The site on this nitroreductase domain-containing protein from Bacillota poses a twofold chemical problem. An exposed strand offers backbone hydrogen bonds, while the helices beside it present largely nonpolar side chains, and a binder must fit both at once. The starting design, a 68-residue minibinder, lays its fourth strand along the target's strand and its helix against the neighboring surface. All structures and effects on binding are computed predictions, not measurements.

Target sequence: MKEELAHAAGEQMWIAEAPVVIACCADISWDLLGLPEDDFGLIVNKLRFSEEFIEYLNKYPNRKSVKTLLANPTPLIPAEHMYLVAVSHGLSACFIGFLDVEKANRILRLPENMVCLFLLPVGYPKDDTAPKEKKSAKEITFCETWKG

Starting binder: MKIYKEDDGSLVIELEDAEFRIIPDPNSDKVEGIVLRTVPGAPLPDFSEEDLEKVIEIIKEIIDEQNN

The predicted pose of the binder on its target:
């Protein structure tokens, strides 16, 4: 599983060297399409992105893609909290967003109402050297590596 | 927080707004993976610090056991 997830993460094989990999998933059983007009989530999204854009998204036929895109922040807050607490316990972790979501969902055998949006490899750090700052999208994906 | 084991050997840690599912490797005593899922009905998941600390301690124990 870890090796397959590393392949789905753009061949980032160092992910498979982590003792634990957390698949950060969102429940996508909901859709903005069909919500009542006073729904808080609908109101917030129309404000953040415009009514015109939300109407466009509601007409887009691939509902799973729209729901997946809108669900991106859902696992991020709890995963960031986990990252901070893990560091406080002497662990190291790195967020992986460079991920083929469809491959990850198949590898994990997720039900249709769930999507894997991030990986969070967790382990003990092996190197105290200050890591380099992130540069490009690819370099951000490899932002910090650890030795397992 | 509720912690229980399912028939497939998965260890489940249920929180108010999320679930951790620890998936065993069928071929070893190691963990194959951990799935974090948000539970429907919350606008954005919010964890108590106490619950997160317990989850991280469990993950740390898993890591330590796998290094035997």
């Amino acid at each position: 599983m870890k090796e397959e997830l590393a392949h789905a993460a753009g061949e980032q094989m160092w992910i498979a060297e982590a003792p634990v990999v957390i698949a950060c998933c969102a429940d996508i059983s909901w859709d903005l399409l069909g919500l009542p007009e006073d729904d808080f989530g609908l109101i917030v999204n129309k404000l953040r992105f415009s009514e015109e854009f939300i109407e466009y998204l509601n007409k887009y036929p691939n509902r799973k893609s729209v729901k997946t895109l809108l669900a991106n922040p859902t696992p991020l807050i709890p995963a960031e909290h986990m990252y901070l607490v893990a560091v406080s316990h002497g662990l190291s972790a790195c967020f992986i967003g460079f991920l083929d979501v469809e491959k990850a969902n198949r590898i994990l055998r997720l039900p249709e109402n769930m999507v894997c949006l991030f990986l969070l490899p967790v382990g003990y750090p092996k190197d105290d050297t200050a890591p380099k700052e992130k540069k490009s999208a690819k370099e951000i994906t490899f932002c910090e590596t650890w030795k397992g | 927080m509720k912690i229980y084991k399912e028939d497939d050997g998965s260890l489940v840690i249920e929180l108010e707004d999320a679930e951790f599912r620890i998936i065993p490797d069928p071929n070893s005593d190691k963990v194959e993976g951990i799935v974090l899922r948000t539970v429907p009905g919350a606008p954005l998941p919010d964890f108590s610090e106490e619950d997160l600390e317990k989850v991280i301690e469990i993950i740390k124990e898993i890591i330590d056991e796998q290094n035997n």

Each variant is compared with the parent sequence, the best design up to that point. Changed positions always belong to the binder.

## Variant 1

The changes are G to M at position 33 in the pairing strand, L to F at loop position 44, and N to E at helix position 67. G33 and N67 only graze the target, while L44 rests on target I77. Next to the parent sequence, the variant is predicted to bind better, and it becomes the new parent. M33 reaches target M1, L5, V21, A23 and L108, whereas F44 keeps I77 and E67 stays peripheral. Filling the nonpolar space beside glycine is the likeliest cause, though it is not tested alone.

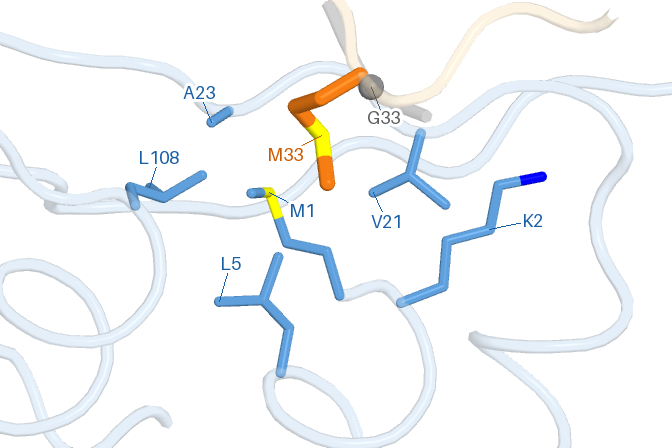
G to M at position 33 near target M1, L5, V21, A23 and L108, with the old side chain gray, the new one orange and target residues blue. These views use one predicted model apiece and draw its polar contacts as dashes; the discussion ignores those that don't recur across predictions.

## Variant 2

F to L at loop position 47 replaces a ring lying against target I77 and P78. The modelled interaction matches that of the parent sequence, which is retained. L47 keeps only P78, suggesting that the ring is dispensable.

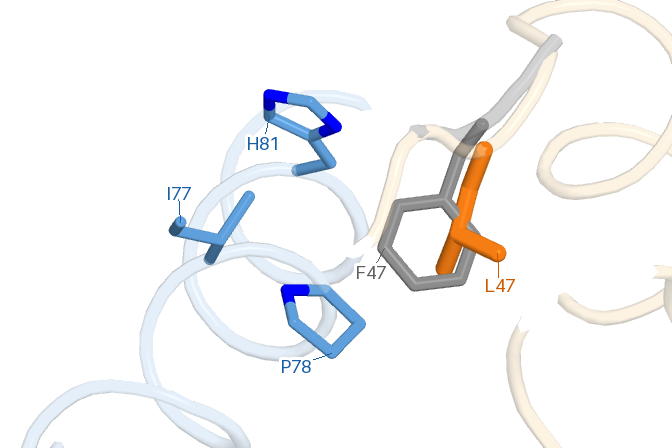
F to L at position 47, with target I77, P78 and H81.

## Variant 3

This variant combines V to I at position 31, V to L at 35 and I to M at 62. Loop residue V31 has no steady contact, strand residue V35 brushes target A23, C25 and M114, and helix residue I62 brushes target V20. The combination is predicted to be unfavorable and is dropped. I31 and L35 hardly reach the target, and M62 loses touch. Leucine's lower preference for strands may contribute.

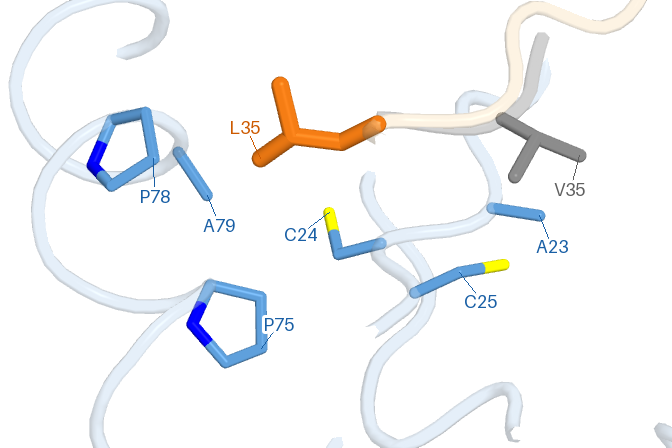
V to L at position 35 near target A23, C25 and P78, with the old binder laid onto the new pose.

## Variant 4

The changes are I to T at strand position 34 and V to T at helix position 55. I34 packs against target V20 and I22 and pairs with the backbone of V21 and A23; V55 meets target M82. The computed effect is strongly unfavorable, and the parent stays. No reliable bound arrangement emerges, so any explanation is tentative, but both changes put a hydroxyl into nonpolar surroundings.

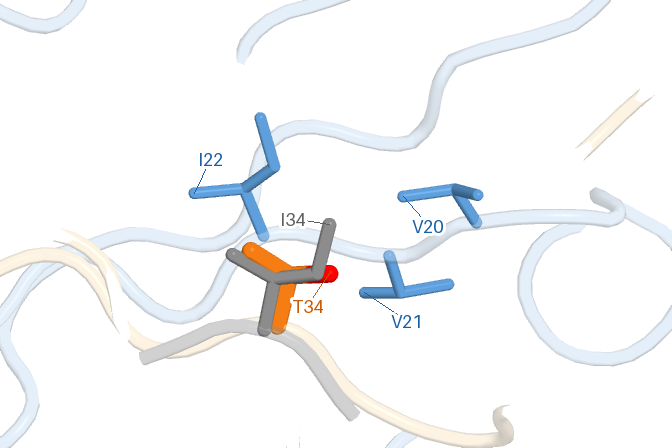
I to T at position 34, with target V20, V21 and I22.

## Variant 5

Here E becomes R at position 32, M becomes I at 33, and E becomes V at 53. E32 lies on target M1, M33 fills the patch around target L5 and L108, and helix residue E53 touches target V85 and hydrogen-bonds to H89. Predicted binding is weakened, so the parent stands. R32 gains backbone pairing with target V21, but I33 reaches only M1 and K2, and V53 cannot hydrogen-bond to H89. Either loss could matter.

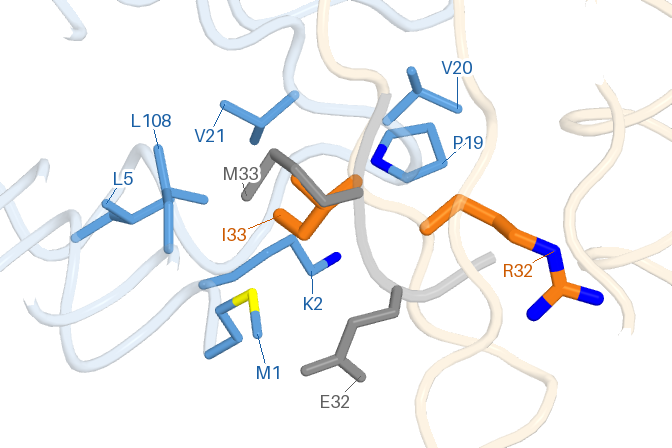
M to I at position 33 and E to R at 32, with target M1, K2, L5 and V21.

## Variant 6

Two loop residues change, V to M at position 31 and P to A at 40. V31 has no lasting contact, and P40 rests on target D27. The model expects a looser binder, and neither change is kept. A40 still meets D27 and M31 grazes target V20, but binder P45 and F47 lose target I77, perhaps because the loop shifts.

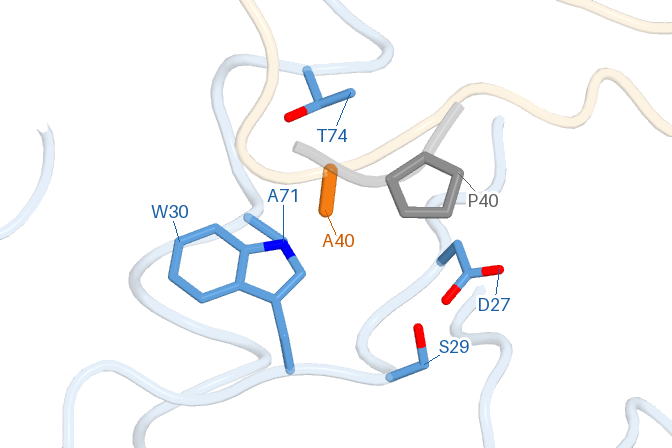
P to A at position 40, with target D27, S29 and W30.

## Variant 7

The changes are L to N at strand position 36 and P to Q at loop position 43. L36 pairs with the backbone of target A23 and C25 and packs on C24, P78 and A79; P43 skims target T74. The variant is predicted to bind far worse and is discarded. N36 pairs with C25 and D27 instead, and Q43 has no steady contact. A polar amide probably suits this nonpolar spot poorly, displacing the strand.

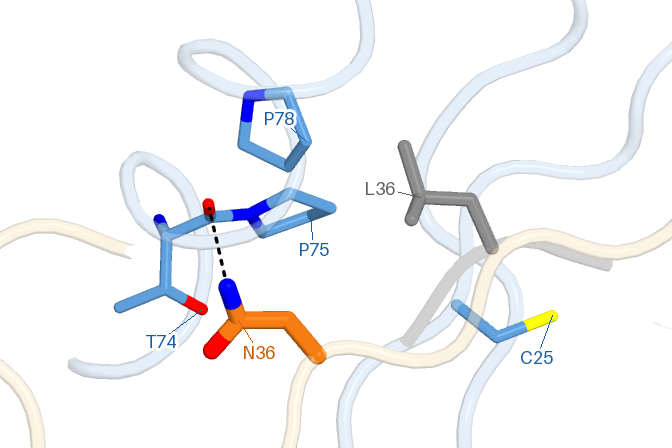
L to N at position 36 near target C25, T74 and P78, with the old binder laid onto the new pose.

## Variant 8

E to R at position 32 accompanies P to F at loop position 45. E32 contacts target M1, and P45 contacts target T74 and I77. The modelled interaction is weaker than that of the parent sequence, which remains. R32 keeps M1 and F45 adds P78, while binder E53 loses its hydrogen bond to target H89. That loss, or a positive charge near target K2, might outweigh the extra packing.

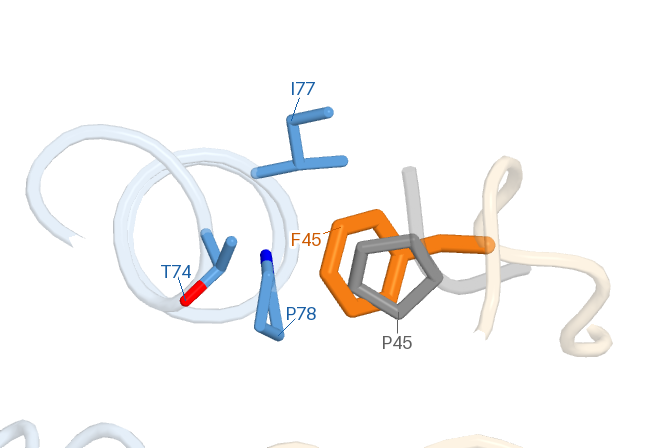
P to F at position 45, with target T74, I77 and P78.

## Variant 9

The changes are M to I at position 33 and I to Y at helix position 63. M33 occupies the patch around target L5, and I63 sits among target P19, V20, L91, V122 and Y124. The pair is predicted to be highly unfavorable and is rejected. I33 again reaches only M1 and K2, and Y63 keeps just P19 and Y124. Branched isoleucine seems to lack methionine's reach, and tyrosine may be too bulky for its hollow.

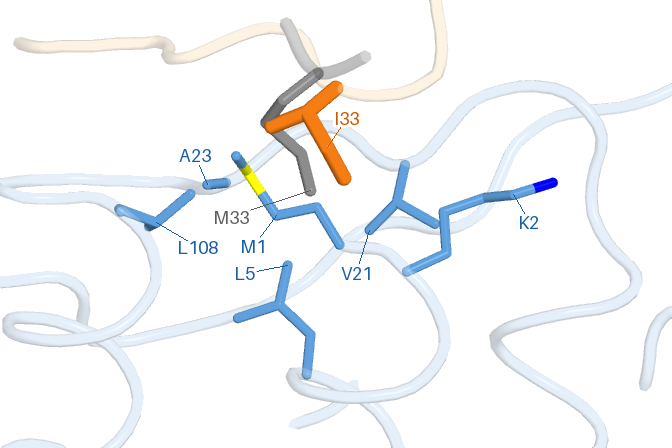
M to I at position 33, with target M1, K2, L5 and L108.

## Variant 10

E to D at position 32 shortens the side chain lying on target M1. The computed effect is neutral, and the parent is kept. D32 preserves that contact and hydrogen-bonds to the backbone of M1, so either acid appears to serve.

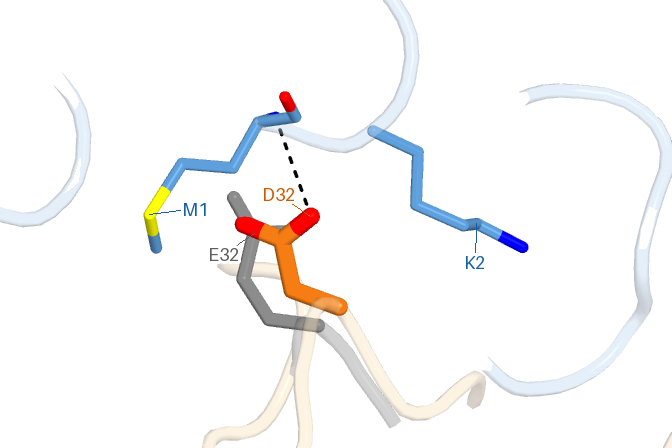
E to D at position 32, with target M1 and K2.

## Variant 11

T to I at strand position 38 replaces a residue that pairs with the backbone of target C25, hydrogen-bonds to T74 and packs on T74 and P78. Predicted binding improves, and this variant becomes the parent. I38 gives up the bond to T74 but adds packing on P75 and backbone pairing with D27. The proline-rich surface apparently prefers hydrocarbon to hydroxyl, and isoleucine retains the branching that suits a strand.

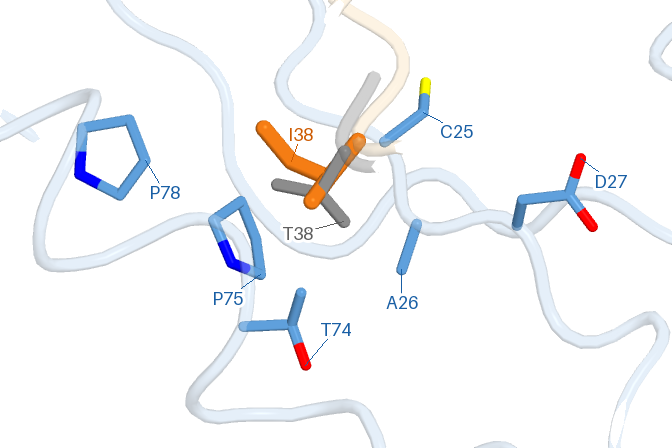
T to I at position 38, with target C25, D27, T74, P75 and P78.

## Variant 12

The changes are P to S at position 40, F to L at 47 and D to E at helix position 64. P40 touches target D27 and W30, F47 touches target P78 and M82, and D64 hydrogen-bonds to target Y124. The binder is expected to be neither tighter nor looser, leaving the parent in place. S40 loses its contacts, L47 keeps P78, and E64 preserves the bond. Proline at 40 therefore seems inessential, although effects could cancel.

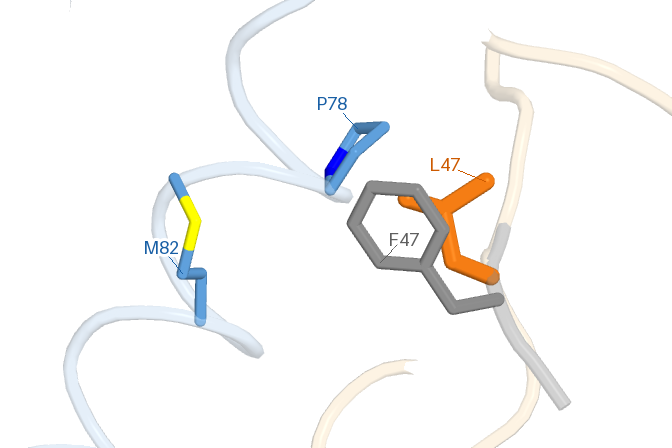
F to L at position 47, with target P78 and M82.

## Variant 13

Two strand residues change, L to V at position 36 and I to L at 38. Both pair with the target's backbone; L36 also packs on target C24, and I38 on target T74, P75 and P78. The variant is predicted to bind much worse than the parent sequence, which stays. V36 meets I22 and M82 instead of C24, and L38 keeps its packing but loses backbone pairing. Shape, as well as nonpolar character, probably matters here.

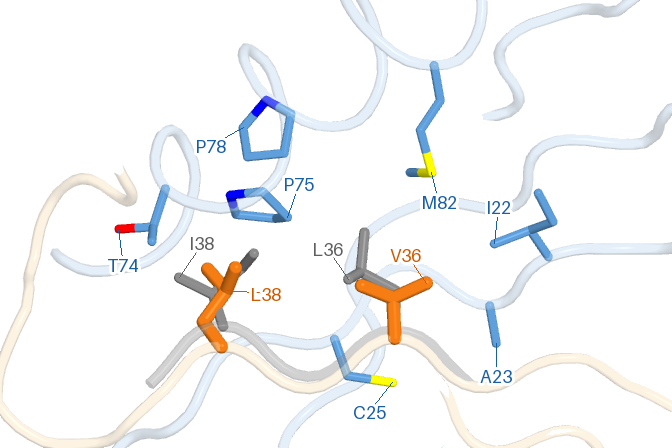
I to L at position 38 and L to V at 36, with target I22, C25, T74, P78 and M82.

## Variant 14

F to K at position 20, in the binder's third strand, replaces a ring resting on target M82. The modelled interaction is far weaker, and the change is abandoned. The model cannot place this binder with confidence. Lysine may put charge against a nonpolar surface or disturb the binder's own core.

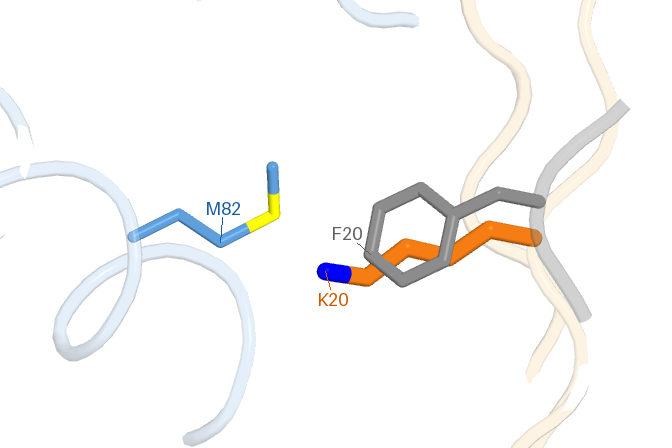
F to K at position 20, with target M82.

## Variant 15

F to L at position 47 is now made alone in the parent carrying I38, where F47 touches target P78 and M82. The change is predicted to be neutral and is not adopted. L47 holds P78 only, so the ring's contact with M82 seems to add little.

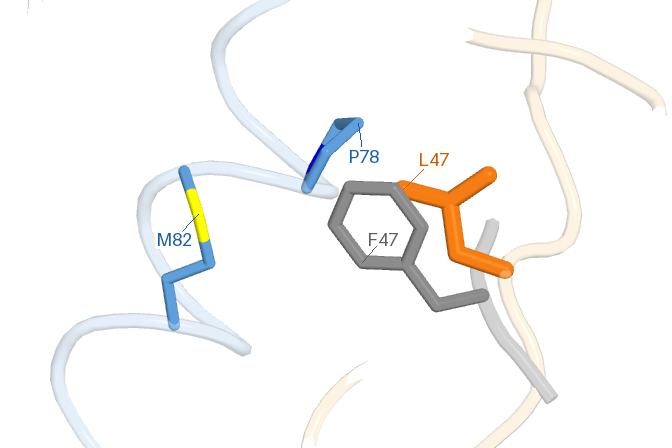
F to L at position 47, with target P78 and M82.

## Variant 16

The helix receives L to F at position 52 and V to A at 55. L52 packs on target H81, M82 and V85, while V55 now only grazes M82. The computed effect is severely unfavorable, so the parent is retained. F52 trades V85 for P78, and A55 loses contact. A larger side chain beside a smaller one may seat the helix differently.

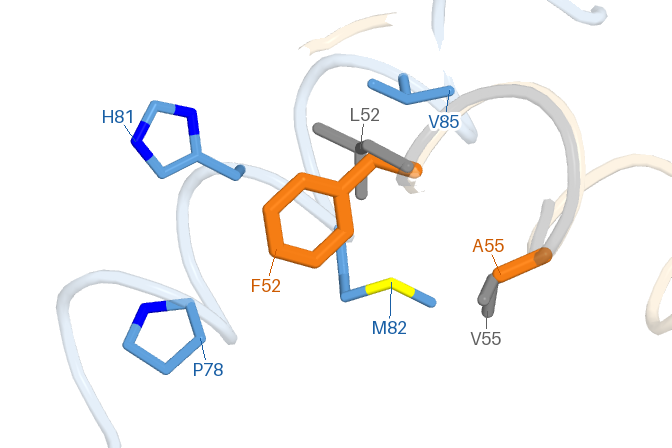
L to F at position 52 and V to A at 55, with target P78, H81, M82 and V85.

## Variant 17

P to V at position 45 joins F to L at 47. P45 rests on target T74 and P78, and F47 on target P78 and M82. Predicted binding is improved, and both changes pass into the parent. V45 touches the target only lightly, but the backbone of L47 and binder E49 now hydrogen-bond to target H81. Since L47 alone is neutral, valine or the combination is implicated, perhaps by freeing the loop from proline's constraint.

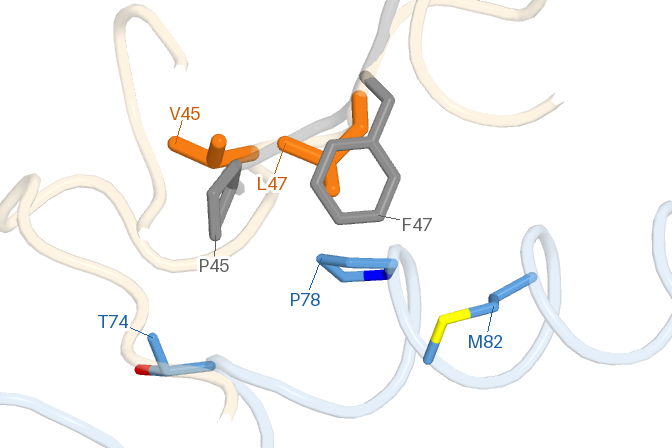
F to L at position 47 and P to V at 45, with target T74, P78 and M82.

## Variant 18

The changes are E to R at position 57 and K to H at 60, both helical. E57 skims target H89, while K60 hydrogen-bonds to that residue's backbone and packs on target L91. The model expects neither tighter nor looser binding, and the parent stands. R57 stays marginal, and H60 packs on H89 and L91 and bonds to target Y124, apparently an even exchange.

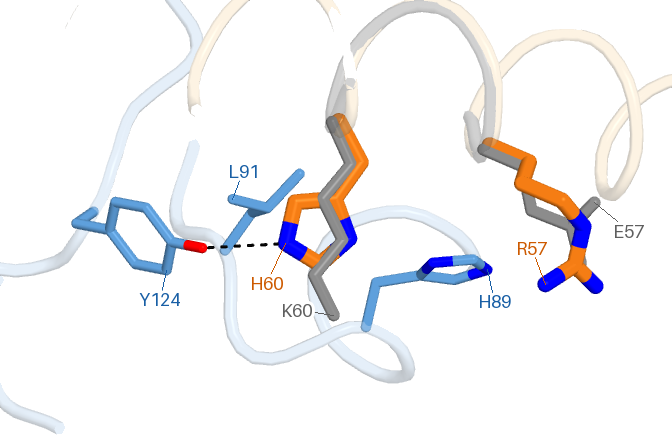
K to H at position 60 and E to R at 57, with target H89, L91 and Y124.

## Variant 19

The loop receives V to K at position 39 and V to L at 45. V39 grazes target D27, and V45 grazes target T74, I77 and P78. The variant is predicted to bind better and replaces the parent sequence. Both new residues remain marginal, so their own contacts do not explain the gain. However, binder P43 now packs on target F40 and V44, and binder F44 on target R48, suggesting that the loop has resettled.

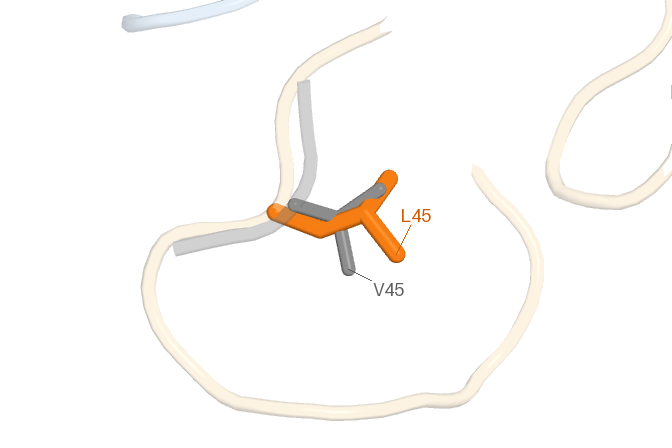
V to L at position 45, with no target residue close enough to be drawn.

## What the predictions favor

Variant 19 is the best design overall, with a confidently modelled interface and far better predicted binding than the start. It carries M33, I38, K39, F44, L45, L47 and E67.

Final binder: MKIYKEDDGSLVIELEDAEFRIIPDPNSDKVEMIVLRIKPGAPFLDLSEEDLEKVIEIIKEIIDEQEN

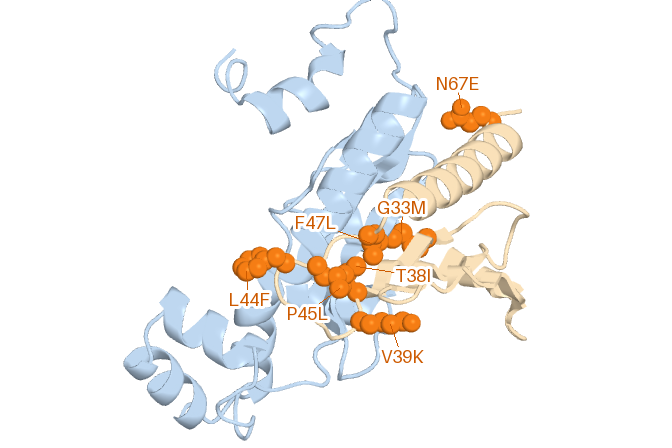
The whole final complex, with the target pale blue, the binder pale orange and side chains that differ from the start as orange spheres.

The predictions favor a strand paired with the target's backbone from V21 to D27 and lined with well-fitting nonpolar side chains. In the binder, this means long, flexible M33 reaching target L5 and L108, I34 over target V20 and I22, L36 beside target C24, and branched I38 on target T74, P75 and P78. Binder F20 and L52 cover target M82, and I63 fits the hollow by target V122. Polar helix residues at 49, 53, 60 and 64 supply hydrogen bonds around target H81, H89 and Y124.

Binder position 32 accepts either acid and 47 either F or L, while the best designs have an aliphatic residue in place of proline at 45. The clearest thing to avoid is lysine at 20. On evidence from combined changes, the predictions also disfavor polar residues at 34, 36 and 55, arginine at 32, isoleucine at 33, reshaping 36 and 38 together, and aromatic rings at 52 and 63.